# Substitutions in a nanobody directed at bacterial thioredoxin

Target, bacterial thioredoxin: MTTQDLTAEQFNATIENNDIVLVDFWASWCGPCRQFGPTFHASSEKHPDIVHAKVDTEAEQQLAAAAQIRSIPTLMAFKKGKLLFNQPGALPPAALEDLVQQIRDFDVEAAQPDQS

Starting nanobody (VHH): EVQLVESGGGLVQAGGSLRLFCAASGFTFRQATMAWLRQAPGKRREWVADINFVGFTNYADSVKDRFTISRDNAKNTVSLQMNSLKPEDTAIYFCARLPNGYFGGYYYREDNSEYWGQGTQVTVSS

The predicted pose of the binder on its target:
Amino acid sequence: MTTQDLTAEQFNATIENNDIVLVDFWASWCGPCRQFGPTFHASSEKHPDIVHAKVDTEAEQQLAAAAQIRSIPTLMAFKKGKLLFNQPGALPPAALEDLVQQIRDFDVEAAQPDQS
Amino acid sequence: EVQLVESGGGLVQAGGSLRLFCAASGFTFRQATMAWLRQAPGKRREWVADINFVGFTNYADSVKDRFTISRDNAKNTVSLQMNSLKPEDTAIYFCARLPNGYFGGYYYREDNSEYWGQGTQVTVSS
Repeated sequence: MTTQDLTAEQFNATIENNDIVLVDFWASWCGPCRQFGPTFHASSEKHPDIVHAKVDTEAEQQLAAAAQIRSIPTLMAFKKGKLLFNQPGALPPAALEDLVQQIRDFDVEAAQPDQS
Repeated sequence: EVQLVESGGGLVQAGGSLRLFCAASGFTFRQATMAWLRQAPGKRREWVADINFVGFTNYADSVKDRFTISRDNAKNTVSLQMNSLKPEDTAIYFCARLPNGYFGGYYYREDNSEYWGQGTQVTVSS
């Protein structure tokens, strides 16, 4: 599976309908975003069970504003519809792979604080 | 129940160092976002630093390069190493748990899942 471009209309459904979703917020004028693109794409080929979504912040300005994007690139990660990771900046390949493994190991149900 | 207990505060001369510790219980610590906040007399509580479950860190500009947040998932502790302390750093320091996805002092949107401890006093004399 390769990366997919998301629009504002597709965003919520994609998050809710897939186990793990990574979202790369980017723009064509952004040098670091273009440098991260190959890393994100390679991850999508290695992890076909994980949705690797790209949101063009120039085309989807209202979505970027609703997601409170202050700088690009920004990487978000969702699992079972829950936002788990949200950081500006591009990741090197090894750091992105480590993030993926930590998301896979993350137990969304065990993260509830009031039940222990 | 969520419990956060801060320690390590005290009186130190300007230019000195302190290390704060926070012992956490009542939640899955290794999967949480942890933070340090502080409140100086007469001021609102302010964000100092945070660390997410992957280990990414963010710092307020006023403490960047002087403070280091770290976590020990085996001991369920988060710590704050504070170097080159200034009188302006005098405050009660609070350990906090924040929702995942929050970072860089960017909070609060009526999220009631935040928790913080009772705090530990840091006083920096000139």

The site centres on a target strand running from Leu83 to Gln87, together with a neighbouring helix bearing Gln102 and the C-terminal stretch from Phe106 onward. In the starting design, the binder's CDR2 and CDR3 lie against the strand, while CDR1 meets the C-terminal stretch. Numbering is sequential along each chain and follows no antibody scheme.

All structures and substitution effects described here are computed predictions, not measurements. Each variant is made from the incumbent, the best design so far, and compared with it.

## F53L

F53L, in CDR2, sharply reduces predicted binding. Binder Phe53 rests against target Leu84 and Phe106, and with leucine in its place no reliable binding pose emerges. Leucine is still hydrophobic, so the breadth of the aromatic ring probably matters for spanning this patch.

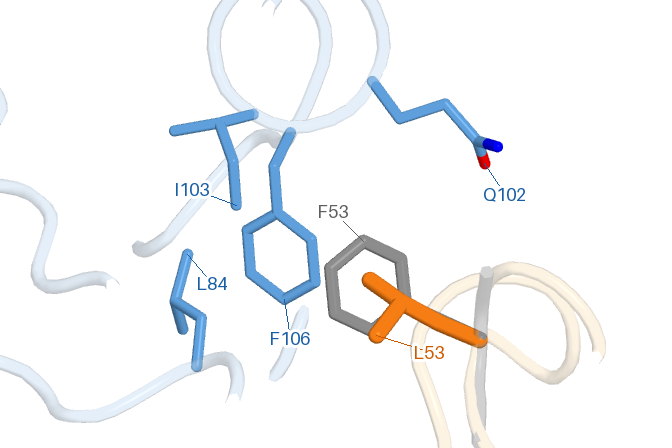
F53L overlaid on the incumbent's pose, with the old side chain gray, the new one orange, and target Leu84, Gln102, Ile103 and Phe106 blue. Dashes in these pictures mark polar contacts in a single prediction; the text follows the consensus of the predictions, so the two can differ.

## F27L

The CDR1 substitution F27L is predicted to destabilize the complex greatly. Binder Phe27 has no persistent contact with the target, yet the variant cannot be placed with confidence. The contacts do not explain this, although the ring may support the shape of CDR1.

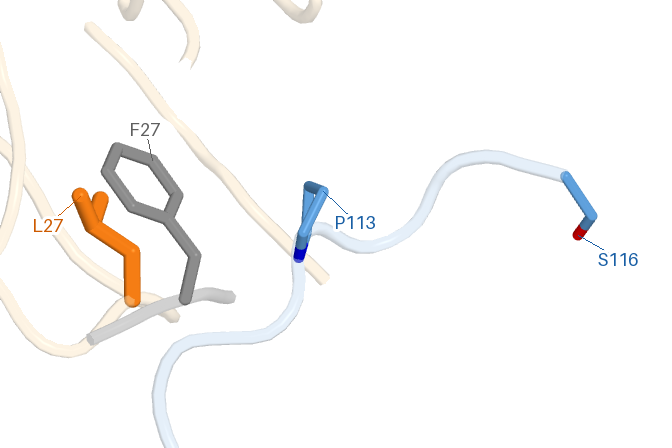
F27L, shown with target Pro113 and Ser116.

## Q31Y

With Q31Y, also in CDR1, predicted binding is much reduced. Binder Gln31 lies against target Phe106 and hydrogen-bonds to the backbone of target Asp107, whereas the tyrosine variant has no well-defined pose. A rigid phenol probably cannot reproduce the amide's bonding geometry.

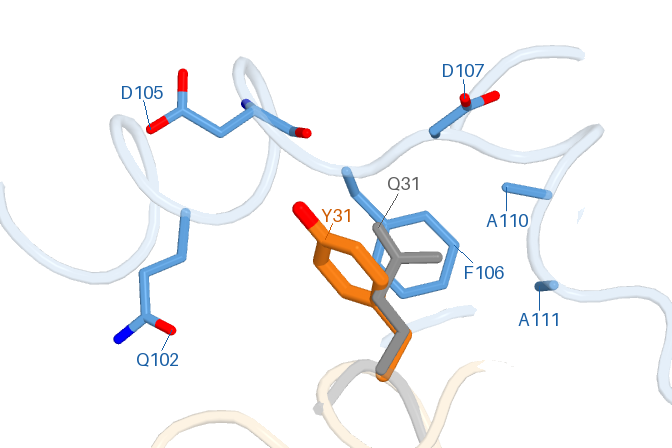
Q31Y superimposed on the incumbent's pose beside target Phe106, Asp107 and Ala110.

## N100H

N100H, in CDR3, strongly reduces predicted binding. Binder Asn100 sits against target Leu84, but with histidine the arrangement of the chains becomes uncertain. The imidazole retains polarity and may simply be too bulky so close to the strand.

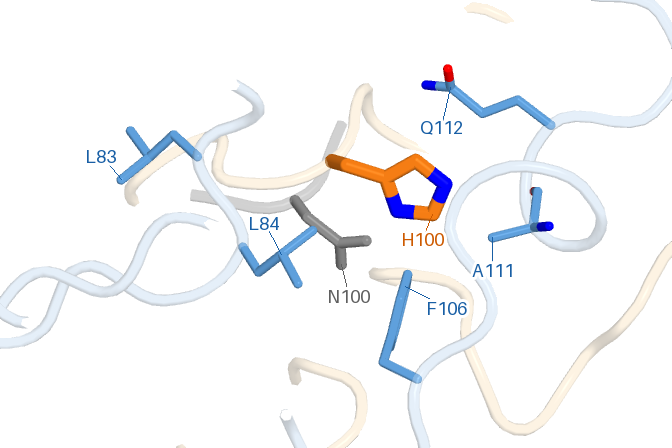
N100H among target Leu83, Leu84, Phe106, Ala111 and Gln112.

## Y106P

For the CDR3 substitution Y106P, the prediction is a severely destabilized complex. Binder Tyr106 only grazes target Gln68, yet the proline variant lacks a dependable pose. Losing so light a contact seems insufficient as a cause. Proline restricts the backbone and removes its amide hydrogen, which may distort the loop.

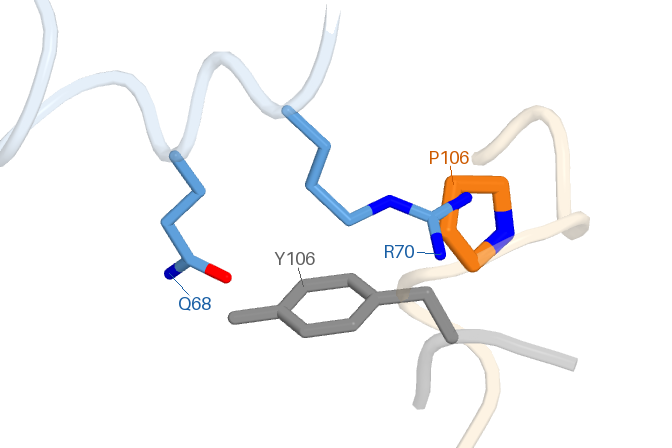
Y106P laid onto the incumbent's pose near target Gln68 and Arg70.

## N100F

Under N100F, predicted binding is again greatly reduced. Phenylalanine might seem a good partner for target Leu84, which binder Asn100 touches, but no convincing complex is obtained. As with histidine, there may be too little room for a ring.

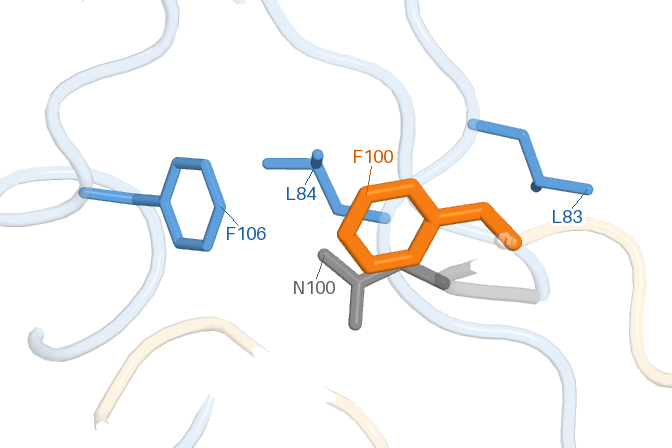
N100F overlaid on the incumbent's pose with target Leu83, Leu84 and Phe106.

## V54I

V54I, in CDR2, is predicted to destabilize the complex severely. Binder Val54 nestles against Phe85 on the target's strand and Gln102 on its helix. Isoleucine adds just one methylene group, yet leaves the pose unresolved, suggesting a close fit between strand and helix.

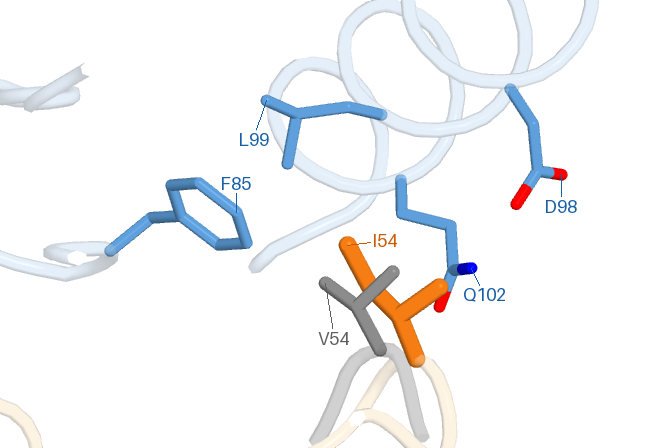
V54I superimposed on the incumbent's pose beside target Phe85, Asp98, Leu99 and Gln102.

## T33D

T33D, in CDR1, improves predicted binding and is carried forward. Binder Thr33 makes no lasting contact, and Asp33 only brushes target Leu84. A carboxylate gains little from a leucine, so the contacts leave the result unexplained. An effect on the neighbouring binder loops is possible.

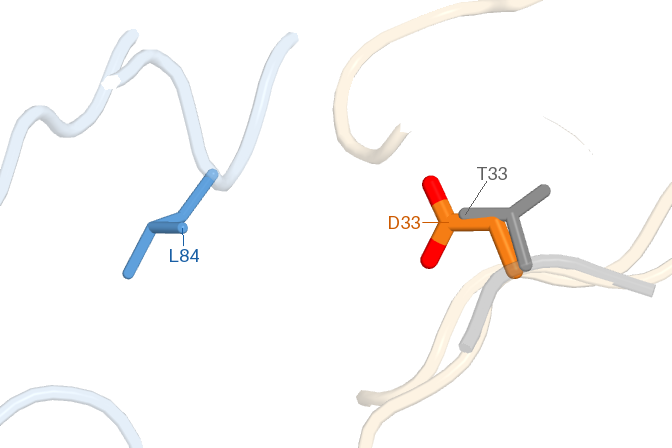
T33D next to target Leu84.

## G101L

On the new incumbent, the CDR3 substitution G101L reduces predicted binding by a wide margin. The backbone of binder Gly101 hydrogen-bonds to target Asn86, while the leucine variant finds no reliable placement. Having no side chain probably lets glycine bring the loop close to the strand, or adopt a turn that leucine disfavors.

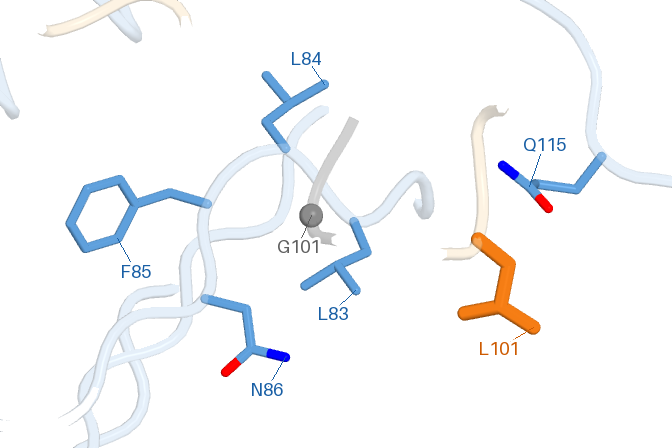
G101L laid onto the incumbent's pose along target Leu83, Leu84, Phe85 and Asn86.

## F103N

F103N, in CDR3, is predicted to stabilize the complex and joins T33D in the incumbent. Binder Phe103 leans on target Pro88, whereas Asn103 hydrogen-bonds to the backbone of target Asn86. Farther along the loop, binder Tyr106 now meets target Arg70, and binder Tyr107 bonds to the backbone of target Ala67. A small amide appears to suit the strand's available backbone groups better than a ring does, though the new tyrosine contacts may also contribute.

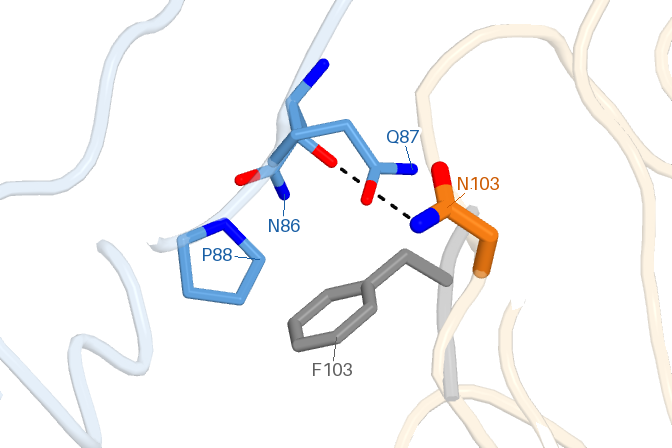
F103N beside target Asn86, Gln87 and Pro88.

## S113V

With S113V, near the end of CDR3, predicted binding is improved, and the incumbent becomes T33D/F103N/S113V. Neither serine nor valine holds a contact with the target, but the interface shifts elsewhere. Binder Gly101 gains a backbone-to-backbone hydrogen bond with target Leu84, and binder Glu114 settles against target Pro113. Binder Tyr107 trades its bond to target Ala67 for packing against target Arg70, while binder Tyr102 leaves target Leu83. The effect is presumably indirect, with the branched, nonpolar valine altering how CDR3 sits.

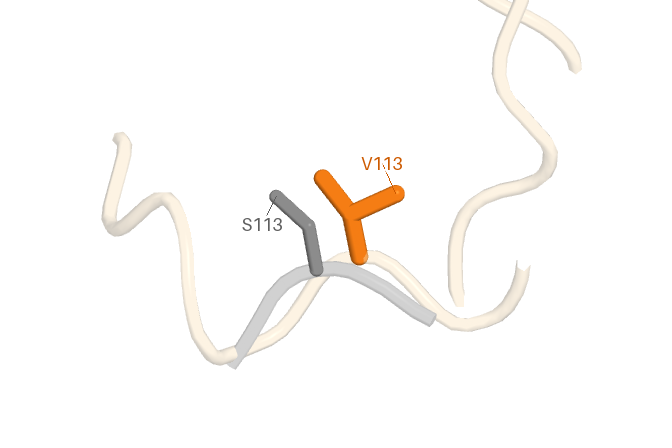
S113V, with no target residue near enough to be drawn.

## N100V

N100V reduces predicted binding. Binder Asn100 now touches target Leu84 and Phe106, and valine preserves that packing. However, binder Gly101 loses its hydrogen bond to target Asn86, and binder Glu114 and Tyr115 part from target Pro113. New contacts of binder Val54 with target Leu99, and of binder Tyr106 with target Arg70 and Pro88, apparently do not compensate. Branching next to the backbone may displace the loop.

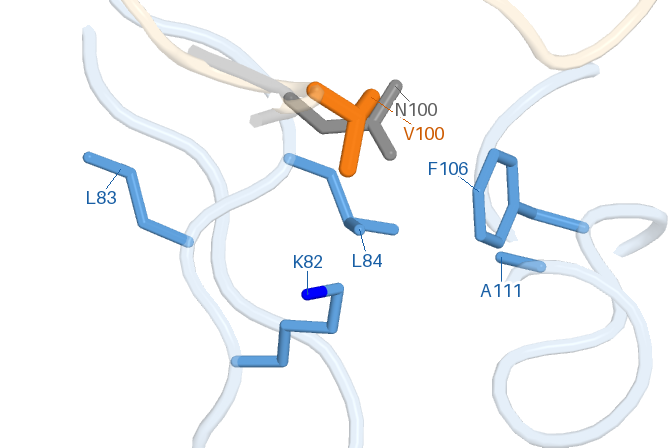
N100V among target Lys82, Leu83, Leu84, Phe106 and Ala111.

## N100E

The N100E variant is predicted to destabilize the complex strongly. Glutamate keeps the contact with target Leu84 but not with target Phe106. Binder Glu114 leaves target Pro113, and binder Tyr115 loses its bond to the backbone of target Asp114, although binder Phe53 and Arg97 gain contacts with target Gln102 and Pro113, respectively. Placing a charge against this hydrophobic patch probably carries a desolvation cost.

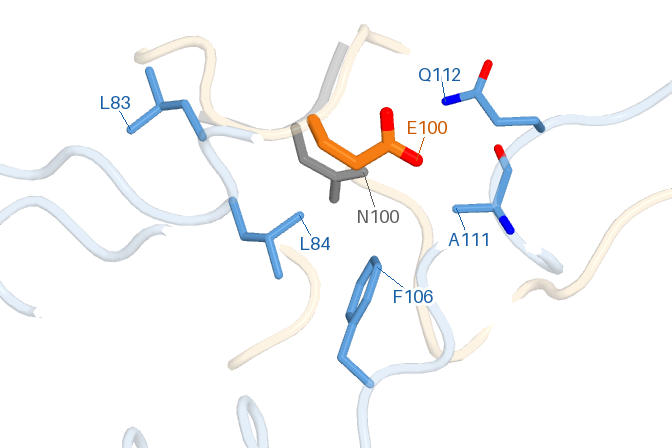
N100E with target Leu83, Leu84, Phe106, Ala111 and Gln112.

## Y106G

Y106G leaves predicted binding essentially unchanged and is not retained. Binder Tyr106 lies against target Arg70, while glycine has no consistent contact. That packing therefore seems dispensable, which supports a backbone explanation for the earlier proline result.

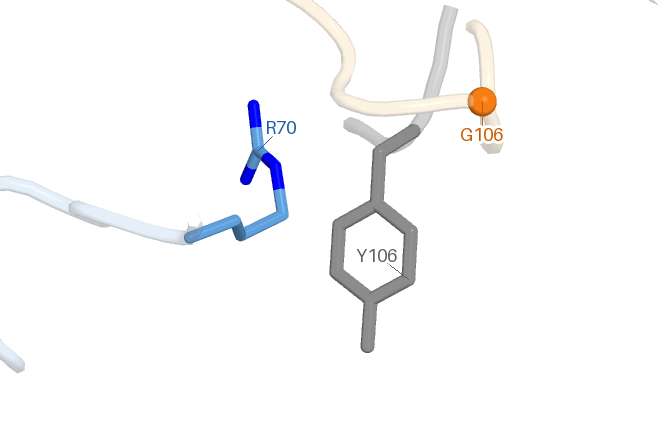
Y106G near target Arg70.

## Q31R

Predicted binding is heavily reduced by Q31R. Arginine still contacts target Phe106 and Asp107, but lacks the hydrogen bond that binder Gln31 makes to the Asp107 backbone. Binder Asn100, Glu114 and Tyr115 also lose interactions with target Phe106, Pro113 and Asp114, respectively. Together with Q31Y, this suggests that an amide of the appropriate reach matters more than bulk or a positive charge near the aspartate.

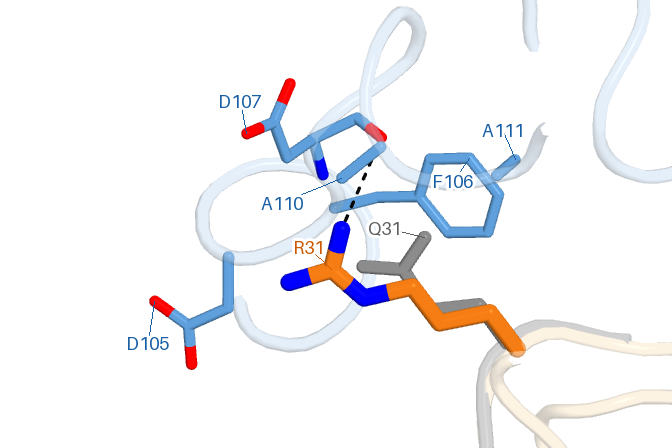
Q31R beside target Asp105, Phe106, Asp107, Ala110 and Ala111.

## Y106A

With Y106A, predicted binding is about the same, and the incumbent stands. Alanine only skims target Arg70, against which the tyrosine packs. As with glycine, removing the ring appears to cost little.

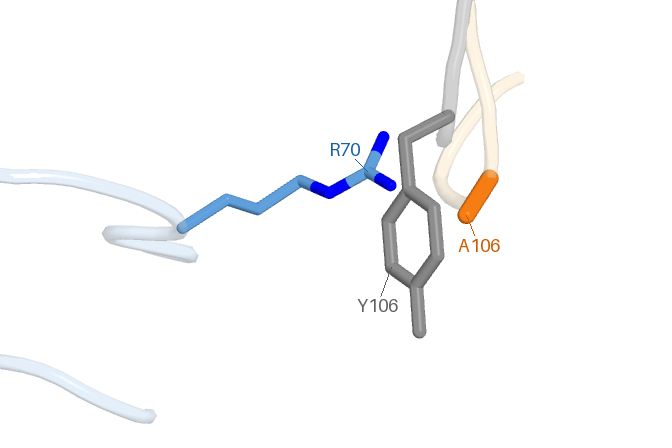
Y106A near target Arg70.

## N100L

N100L is predicted to destabilize the complex. Leucine, like asparagine, contacts target Leu84 and Phe106, and binder Val54 additionally reaches target Leu99. However, binder Gly101 loses its backbone pairing with target Leu84, and binder Tyr115 separates from target Pro113 and Asp114. As with valine, a nonpolar side chain preserves local packing but seems to disturb the rest of CDR3.

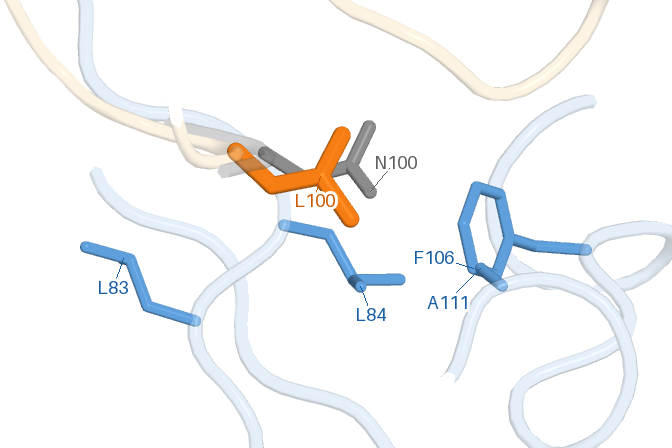
N100L among target Leu83, Leu84, Phe106 and Ala111.

## T33D/F103N/S113V

The best design overall is T33D/F103N/S113V. Its predicted binding is greatly improved over the start, and its interface is modelled with confidence.

Final sequence: EVQLVESGGGLVQAGGSLRLFCAASGFTFRQADMAWLRQAPGKRREWVADINFVGFTNYADSVKDRFTISRDNAKNTVSLQMNSLKPEDTAIYFCARLPNGYNGGYYYREDNVEYWGQGTQVTVSS

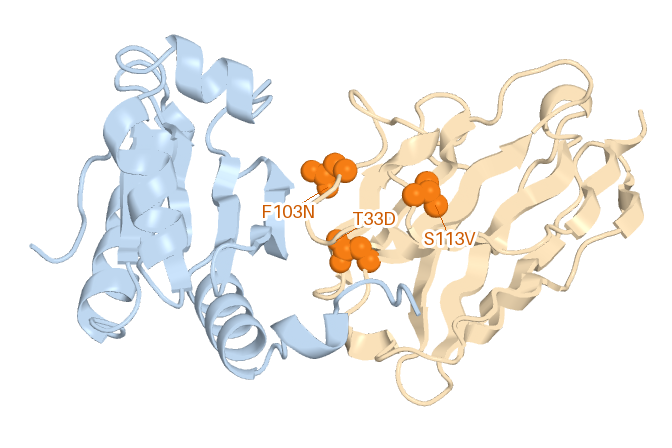
The whole final complex, with the target pale blue, the binder pale orange and the T33D/F103N/S113V side chains as orange spheres.

The predictions favor a binder that covers this target's hydrophobic surface with closely fitted side chains. In CDR2, that means aromatic Phe53 against target Leu84 and Phe106, and compact Val54 against target Phe85 and Gln102. Binder Phe56 covers target Phe85, Gln87 and Leu91, although no variant tests it.

Around this patch, the predictions favor neutral amides and hydrogen bonds to the target's backbone. Binder Gln31 bonds to target Asp107, binder Gly101 to target Leu84 and Asn86, and binder Asn103 to target Asn86 and Gln87. At binder position 100, small, polar, uncharged asparagine outranks every ring, aliphatic or acidic replacement tried. Binder Arg97, Glu114 and Tyr115 engage the target's C-terminal stretch, but are not tested directly.

Binder Phe27, Asp33 and Val113 are also preferred despite little or no target contact, possibly because they shape the loops. Binder position 106 accepts tyrosine, alanine or glycine. The predictions argue against proline there, against leucine at binder positions 27 and 53, and against larger side chains at binder positions 31, 54, 100 and 101.